The starting design is a 78-residue minibinder with three helices, modelled with its first helix lying against the strands and loops of its target, a DUF1579 domain-containing protein from Paenibacillaceae. All structures and binding outcomes described here are computational predictions rather than measurements.

Target sequence: MENIIRSGMHDFDFTLKPMINRNRRRTNAMYPEKEGVWEEFEASHTGEKYLDGKVIIDHFEGIFPNGEVRKGMTIRAYDEETQQWSLVWLDNRNPHDFRPLIGKFKNEIGVFNQVVVTPDGKPLHMRFTWDEITENTARWQQAFSFDAAKDLTFIPILNSRYSRN

Starting design: GREEVKEKVLDYAILVTYFAAKDGDISEEEAREVVAYIKENLDELIEEDEDFDIDDPNLTPEDMLAAAARFYQKYMSR

Predicted structure:
């Protein structure tokens, strides 16, 4: 029995089923004039494979509590040489940011990072975490940190629970 | 300590202004001005904020982020 290097190209196959995601987001990070509360909203999610299975594109559509419609897509591509995923999020408010989050799954937990430079020149680390993945459910979090190199404390700003329709 | 808390509050103010600029509520130039204002006036902002006690041993990241958001709002309401 040879030790087959596990390809991660199927790591996001769970996103190919129609799902509902229930989201909680921190409003003071998104709307600075509001005090720190969490708000909830639901969205639908569908995904398909493209380019001979090399790319997953999924679609997100939801309505925020303020009535704003958010439509988005995530483009997911796996690089066999680096064994990492590139994840690009585009939405109807900002369809021009093609900078990817980069990461991988380890022990069924997916961690994906991007470093952005804030307007005042300070690096800001953005992290997506996928975990608690089953056939019918998944959990996702978006969090931020300014000190990714030491006792890193990520501040969660969006939590999502996905469940099969 | 106090200086560590102040550093974190400033970081959270940068996060708040980053999202404001990304959403188009302010320009990147305005974001730099907000951060500079908060940094320059941080001691006064903390002292005047009735909802933030820098000496509270139970301060959470959420408390510091909320204070940073109030400081941002104070600048924007000038």
């Amino acid at each position: 029995m040879e030790n087959i290097i596990r390809s991660g190209m199927h790591d996001f196959d769970f996103t190919l089923k129609p799902m509902i995601n229930r989201n909680r987001r921190r409003t003071n990070a998104m709307y600075p004039e509001k005090e720190g509360v969490w708000e909830e909203f639901e969205a639908s999610h569908t995904g398909e494979k493209y380019l001979d299975g090399k790319v997953i594109i999924d679609h997100f559509e939801g309505i925020f509590p303020n009535g704003e419609v958010r439509k988005g897509m995530t483009i997911r591509a796996y690089d066999e040489e680096t064994q990492q995923w590139s994840l690009v999020w585009l939405d109807n408010r900002n369809p021009h940011d093609f900078r990817p989050l980069i990461g991988k799954f380890k022990n069924e937990i997916g961690v994906f990072n991007q470093v952005v430079v804030t307007p005042d020149g300070k690096p800001l680390h953005m992290r997506f975490t996928w975990d608690e993945i089953t056939e019918n459910t998944a959990r996702w979090q978006q969090a931020f940190s300014f000190d990714a190199a030491k006792d890193l404390t990520f501040i969660p700003i969006l939590n999502s629970r996905y469940s099969r329709n | 300590g106090r200086e560590e808390v102040k550093e974190k509050v400033l970081d959270y103010a940068i996060l708040v202004t980053y999202f404001a600029a990304k959403d188009g509520d302010i320009s990147e130039e305005e974001a730099r001005e907000v951060v500079a204002y908060i940094k320059e006036n941080l001691d006064e902002l903390i002292e005047e904020d009735e909802d933030f006690d820098i000496d509270d041993p139970n301060l959470t990241p959420e408390d510091m982020l909320a204070a940073a958001a109030r400081f941002y709002q104070k600048y924007m309401s000038r």

On helix 1, Tyr12, Ile14, Leu15, Tyr18 and Phe19 cover a largely hydrophobic target surface that includes Val116, Leu124, Phe144, Phe146 and Ile155. At either end, the binder's Asp11 and Lys22 form salt bridges with target Lys122 and Asp97, respectively. Helix 2 rests on target Pro119, while helix 3 meets target Arg26, Pro32 and Glu35. This design is the initial running best, and each trial mutates the running best of the moment.

Trial 1 introduces D11V in helix 1, and its effect on predicted binding is a large reduction. Asp11 pairs with target Lys122 and lies against target Phe146, whereas the valine variant has no reliable pose. Valine removes the charge and is a weak helix former, but the contacts cannot establish the cause.

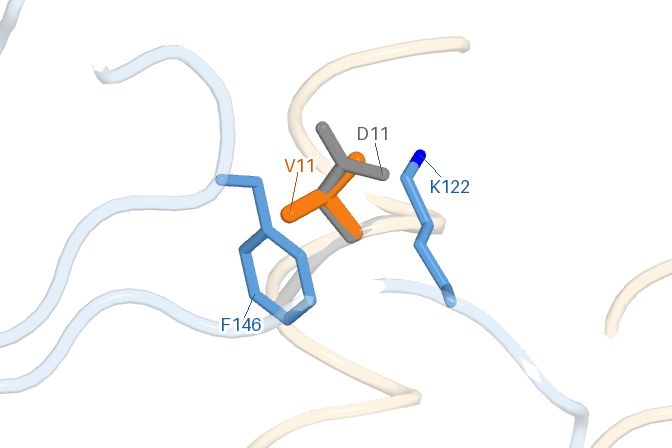
D11V is overlaid on the earlier pose, with the old side chain in gray, the new one in orange and target Lys122 and Phe146 in blue. Throughout, dashed lines are the polar contacts of just the one model drawn; a bond that most other predictions lack is treated as absent in the text.

In trial 2, the F19P variant is predicted to perform far worse than the running best. Phe19 sits against target Met30, Phe144 and Ile157, and with proline the binder cannot be placed with confidence. Proline lacks the amide hydrogen needed for helical hydrogen bonding, so it probably distorts helix 1.

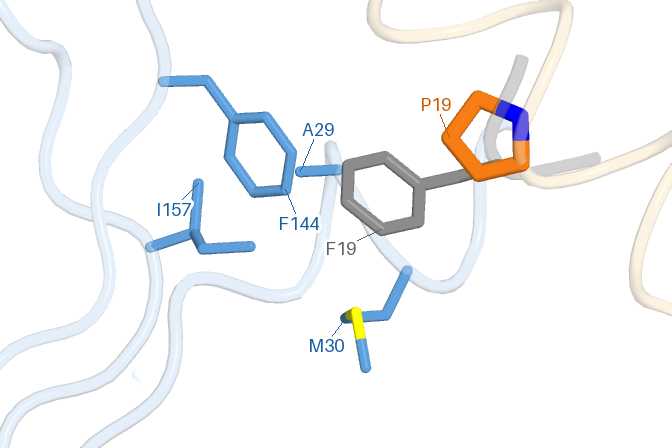
F19P is overlaid on the earlier pose beside target Met30, Phe144 and Ile157.

As a result of D11Q, Y18L and A66Y in trial 3, predicted affinity is essentially unchanged. Gln11 stays against target Phe146 but loses the salt bridge, and Leu18 trades target Val116 and Leu124 for Pro119. On helix 3, Tyr66 reaches target Glu35 and hydrogen-bonds to the backbone of target Gly36, where alanine has no stable partner. Gains may offset losses, and in this combination the salt bridge appears dispensable. The starting design remains the running best.

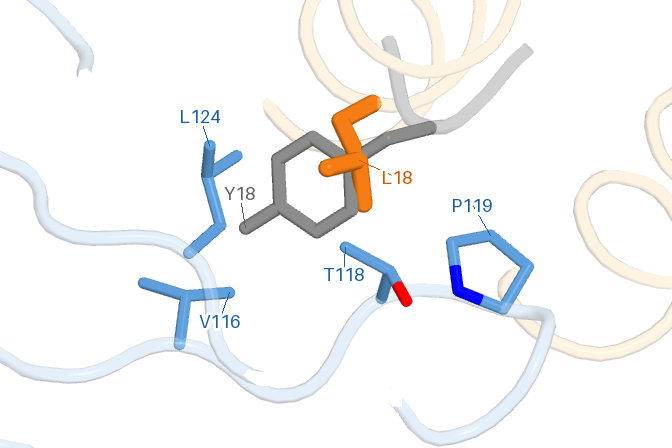
Y18L is shown with target Val116, Thr118, Pro119 and Leu124.

Trial 4 makes R32K in helix 2, with a neutral effect on computed binding. Both long, positively charged side chains rest on target Pro119, which may explain the similarity. Elsewhere, binder Lys22 gains a backbone hydrogen bond to target Asn94, while binder Asp23 approaches the like charge of target Asp91. The mutation is not retained.

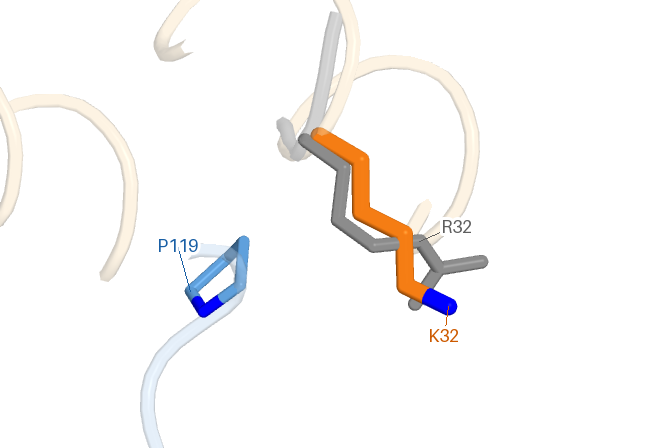
R32K is shown beside target Pro119, with the old binder overlaid on the new pose.

The variant carrying V16A, Y18I and V35I in trial 5 is expected to bind far more weakly than the running best. Beforehand, Val16 and Val35 only graze target Asn28 and Asp120, respectively, while Tyr18 covers target Val116 and Leu124. Afterwards, no dependable pose emerges. A β-branched isoleucine may fit position 18 less well than tyrosine or leucine, although the three effects cannot be separated.

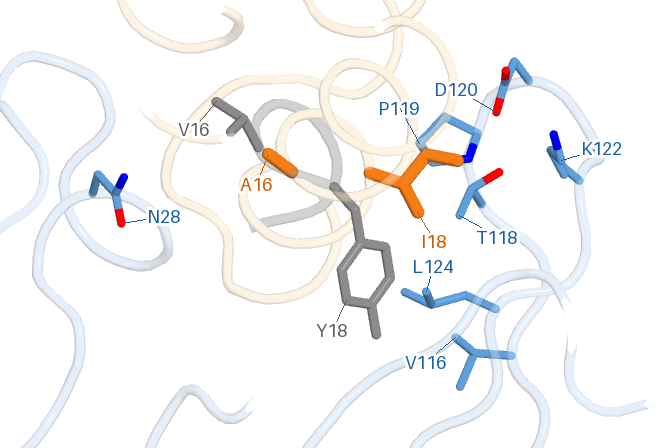
Y18I and V16A are overlaid on the earlier pose near target Asn28, Val116 and Leu124.

With A21Y in trial 6, the binder gains predicted affinity. Ala21, near the end of helix 1, makes no lasting contact, whereas tyrosine lies against target Asp97, hydrogen-bonds to it and forms a backbone hydrogen bond with target Asn94. A large ring with a hydroxyl group plausibly suits this polar loop. Binder Glu28 also gains a salt bridge with target Arg99, and A21Y is carried forward.

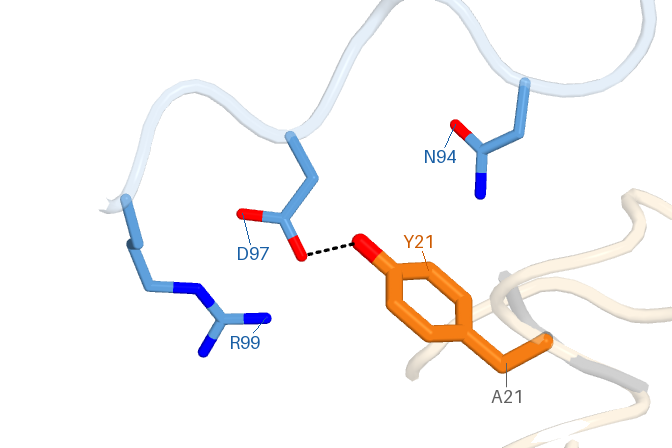
A21Y is shown with target Asn94, Asp97 and Arg99, with the old binder overlaid on the new pose.

Trial 7 combines Y12V, F19D and D23H in helix 1, and the effect on modelled binding is an improvement. Position 12 moves from target Ile155 to Phe146. Asp19 keeps the contact with target Phe144 and exchanges target Ile157 for a hydrogen bond to Gln142. His23 preserves a backbone hydrogen bond to target Arg93 but loses the salt bridge with target Arg70. The pose also shifts, bringing binder Asp11 and Ile14 onto target Leu124, and binder Leu15 onto target Val116. Removing two bulky rings may let the helix settle differently, though this trial alone credits no single mutation. All three enter the running best.

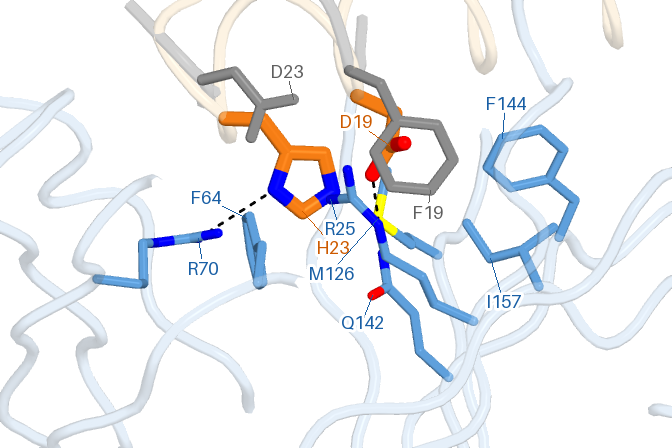
F19D and D23H are shown with target Arg25, Arg70, Gln142, Phe144 and Ile157.

In trial 8, the L15W variant is predicted to fare much worse than the running best. Leu15 occupies the centre of the hydrophobic patch, touching target Val116, Leu124 and Phe144. The tryptophan variant yields no trustworthy pose, probably because its ring system is too large for that space.

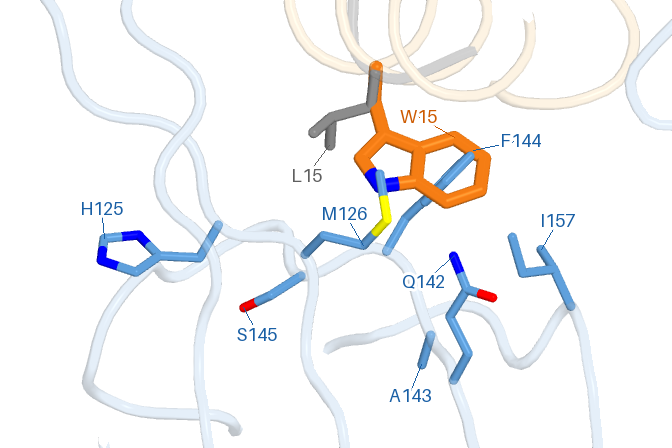
L15W is overlaid on the earlier pose near target Met126, Gln142 and Phe144.

As a result of V12E, L15F and A66W in trial 9, much of the predicted affinity is lost. In the running best, Val12 meets target Phe146, Leu15 fills the central patch and Ala66 skims target Pro32, Glu33 and Lys34. The variant's placement is uncertain. A charge beside an aromatic surface, or extra bulk at either of the other sites, could be responsible.

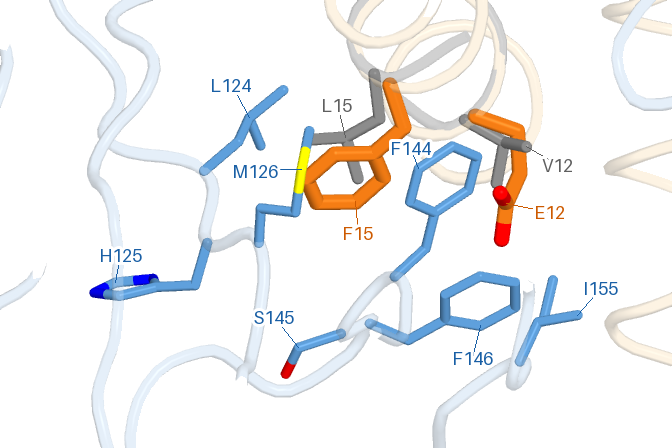
L15F and V12E are overlaid on the earlier pose beside target Leu124, Phe144, Phe146 and Ile155.

Trial 10 places G24E in the loop after helix 1, and the effect on computed binding is a steep reduction. Gly24 lightly brushes target Arg93 and Asn94, yet glutamate gives no reliable complex despite the nearby positive charge. The turn may need glycine's backbone freedom or lack room for a side chain.

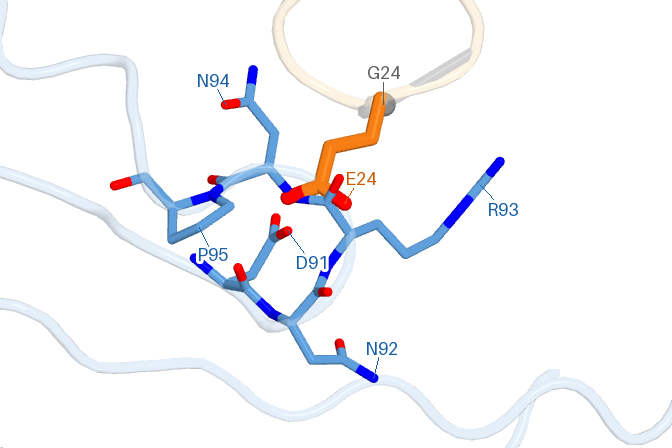
G24E is overlaid on the earlier pose near target Asp91, Arg93 and Asn94.

The Y18E variant of trial 11 is expected to perform far worse than the running best. Tyr18 lies on target Val116, and with glutamate the binder has no well-defined position. Replacing an aromatic ring with a carboxylate probably sacrifices nonpolar contact and puts a charge where it is poorly solvated.

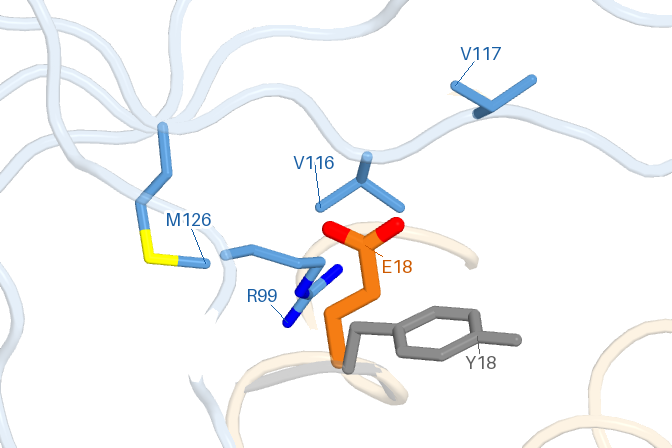
Y18E is overlaid on the earlier pose beside target Arg99, Val116 and Met126.

Through H23D in trial 12, which restores the starting residue, predicted affinity rises. Both residues make the backbone hydrogen bond to target Arg93, and binder Ala69 loses its contact with target Met30, so the contacts do not explain the gain. A negative charge may suit the nearby target Arg25 and Arg70. Asp23 is kept, and the improvement in trial 7 apparently comes despite the histidine.

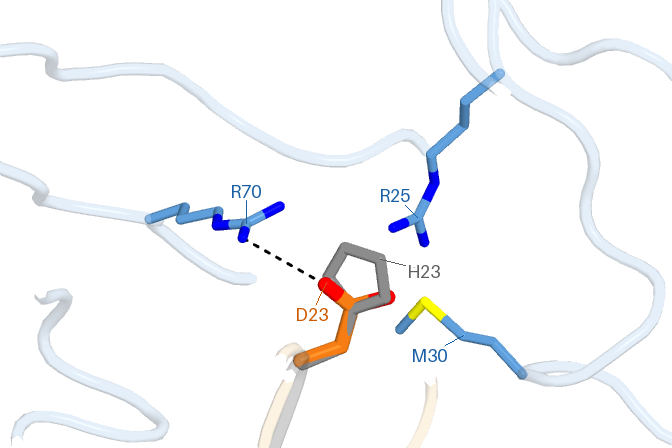
H23D is shown with target Arg25, Met30 and Arg70.

Trial 13 makes another reversion, V12Y, whose effect on predicted binding is a large reduction. Valine touches both target Phe146 and Ile155, whereas tyrosine retains only the latter. Binder Asp11 and Ile14 leave target Leu124, and binder Leu15 leaves target Val116, undoing the contacts gained in trial 7. This single change supports the inference that a compact side chain at position 12 lets helix 1 seat more favourably.

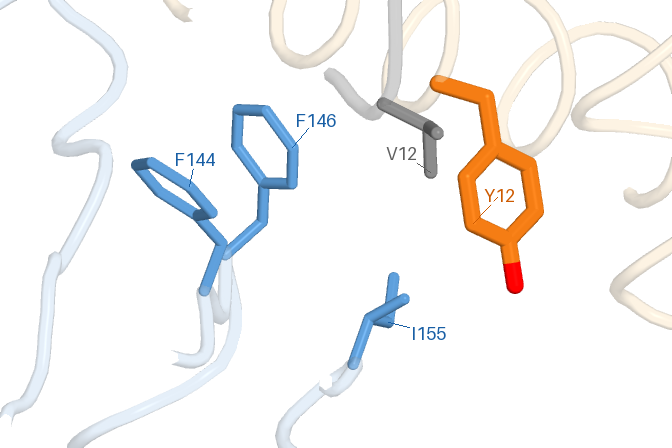
V12Y is shown with target Phe144, Phe146 and Ile155.

In trial 14, the variant with D11N, V12Y and Y21Q is computed to bind far worse than the running best. It adopts a different pose, in which Tyr12 meets target Tyr31 and Glu33 instead of Phe146 and Ile155. Asn11 keeps only a marginal contact with target Lys122, without the salt bridge, and Gln21 retains the backbone hydrogen bond to target Asn94 but loses target Asp97. Since V12Y is damaging alone, the cost of the other two mutations is unclear.

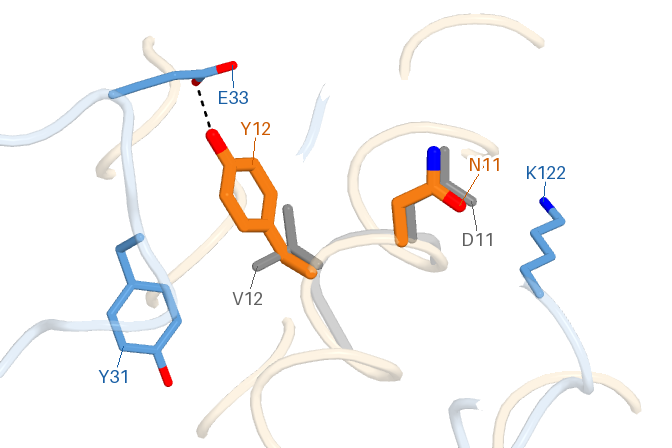
V12Y and D11N are shown with target Tyr31, Glu33 and Lys122, with the old binder overlaid on the new pose.

As a result of I14T in trial 15, modelled affinity increases. Ile14 on helix 1 contacts target Thr118 and Leu124, while threonine keeps only Leu124. The lost contact does not itself explain the gain, although a smaller, more polar side chain may sit more comfortably at the rim of the hydrophobic patch. Thr14 joins the running best.

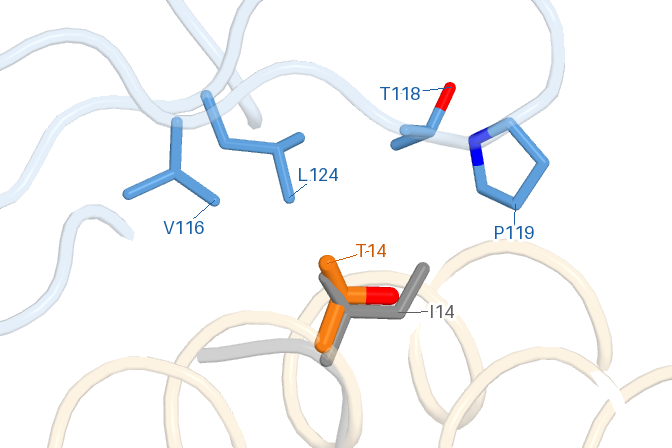
I14T is shown with target Val116, Thr118, Pro119 and Leu124.

Trial 16 introduces R70Y in helix 3, and its effect on predicted binding is a large reduction. Binder Arg70 lies against target Pro32 and hydrogen-bonds to its backbone, whereas the tyrosine variant cannot be positioned reliably. A rigid ring may be unable to reproduce the reach and hydrogen bonding of arginine.

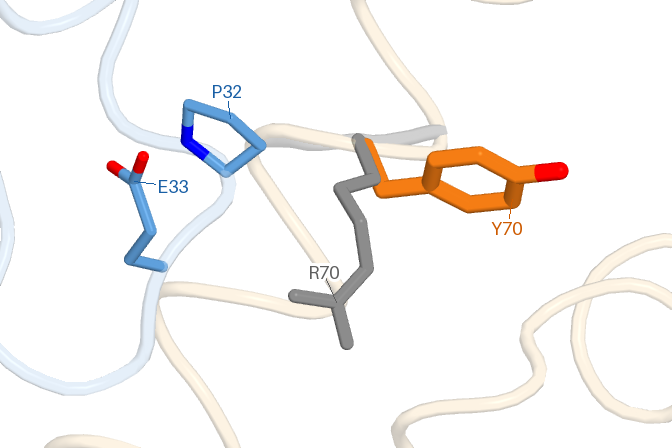
R70Y is overlaid on the earlier pose beside target Pro32 and Glu33.

The best design overall is that of trial 15, which carries Y12V, I14T, F19D and A21Y. It is predicted to bind far better than the starting design, and its interface is modelled with confidence.

Final design: GREEVKEKVLDVATLVTYDAYKDGDISEEEAREVVAYIKENLDELIEEDEDFDIDDPNLTPEDMLAAAARFYQKYMSR

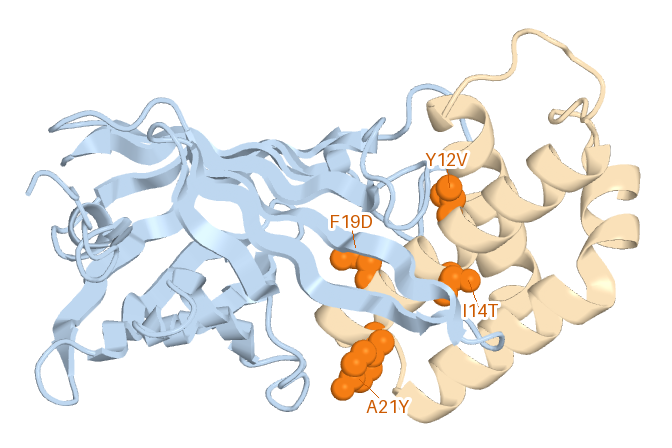
The final complex is shown with the target in pale blue, the binder in pale orange and the side chains that differ from the start as orange spheres.

Against this target, the predictions favour a first helix that fits closely over target Val116, Leu124, Phe144, Phe146 and Ile155. On the binder, that means compact valine at position 12, leucine at 15 and a side chain with ample nonpolar surface, such as tyrosine, at 18, with threonine preferred to isoleucine at 14. Polar contacts surround this core. Binder Asp11 pairs with target Lys122, binder Tyr21 and Lys22 engage target Asp97, and binder Asp23 pairs with target Arg25 in the final model. Binder Asp19 hydrogen-bonds to target Gln142, though its own contribution is never isolated. The predictions also favour keeping the binder's Gly24 in the turn and its Arg70 against target Pro32. They disfavour tyrosine at 12 or 70, tryptophan at 15, valine at 11, glutamate at 18 or 24, and proline at 19, within the helix that carries most of the interface.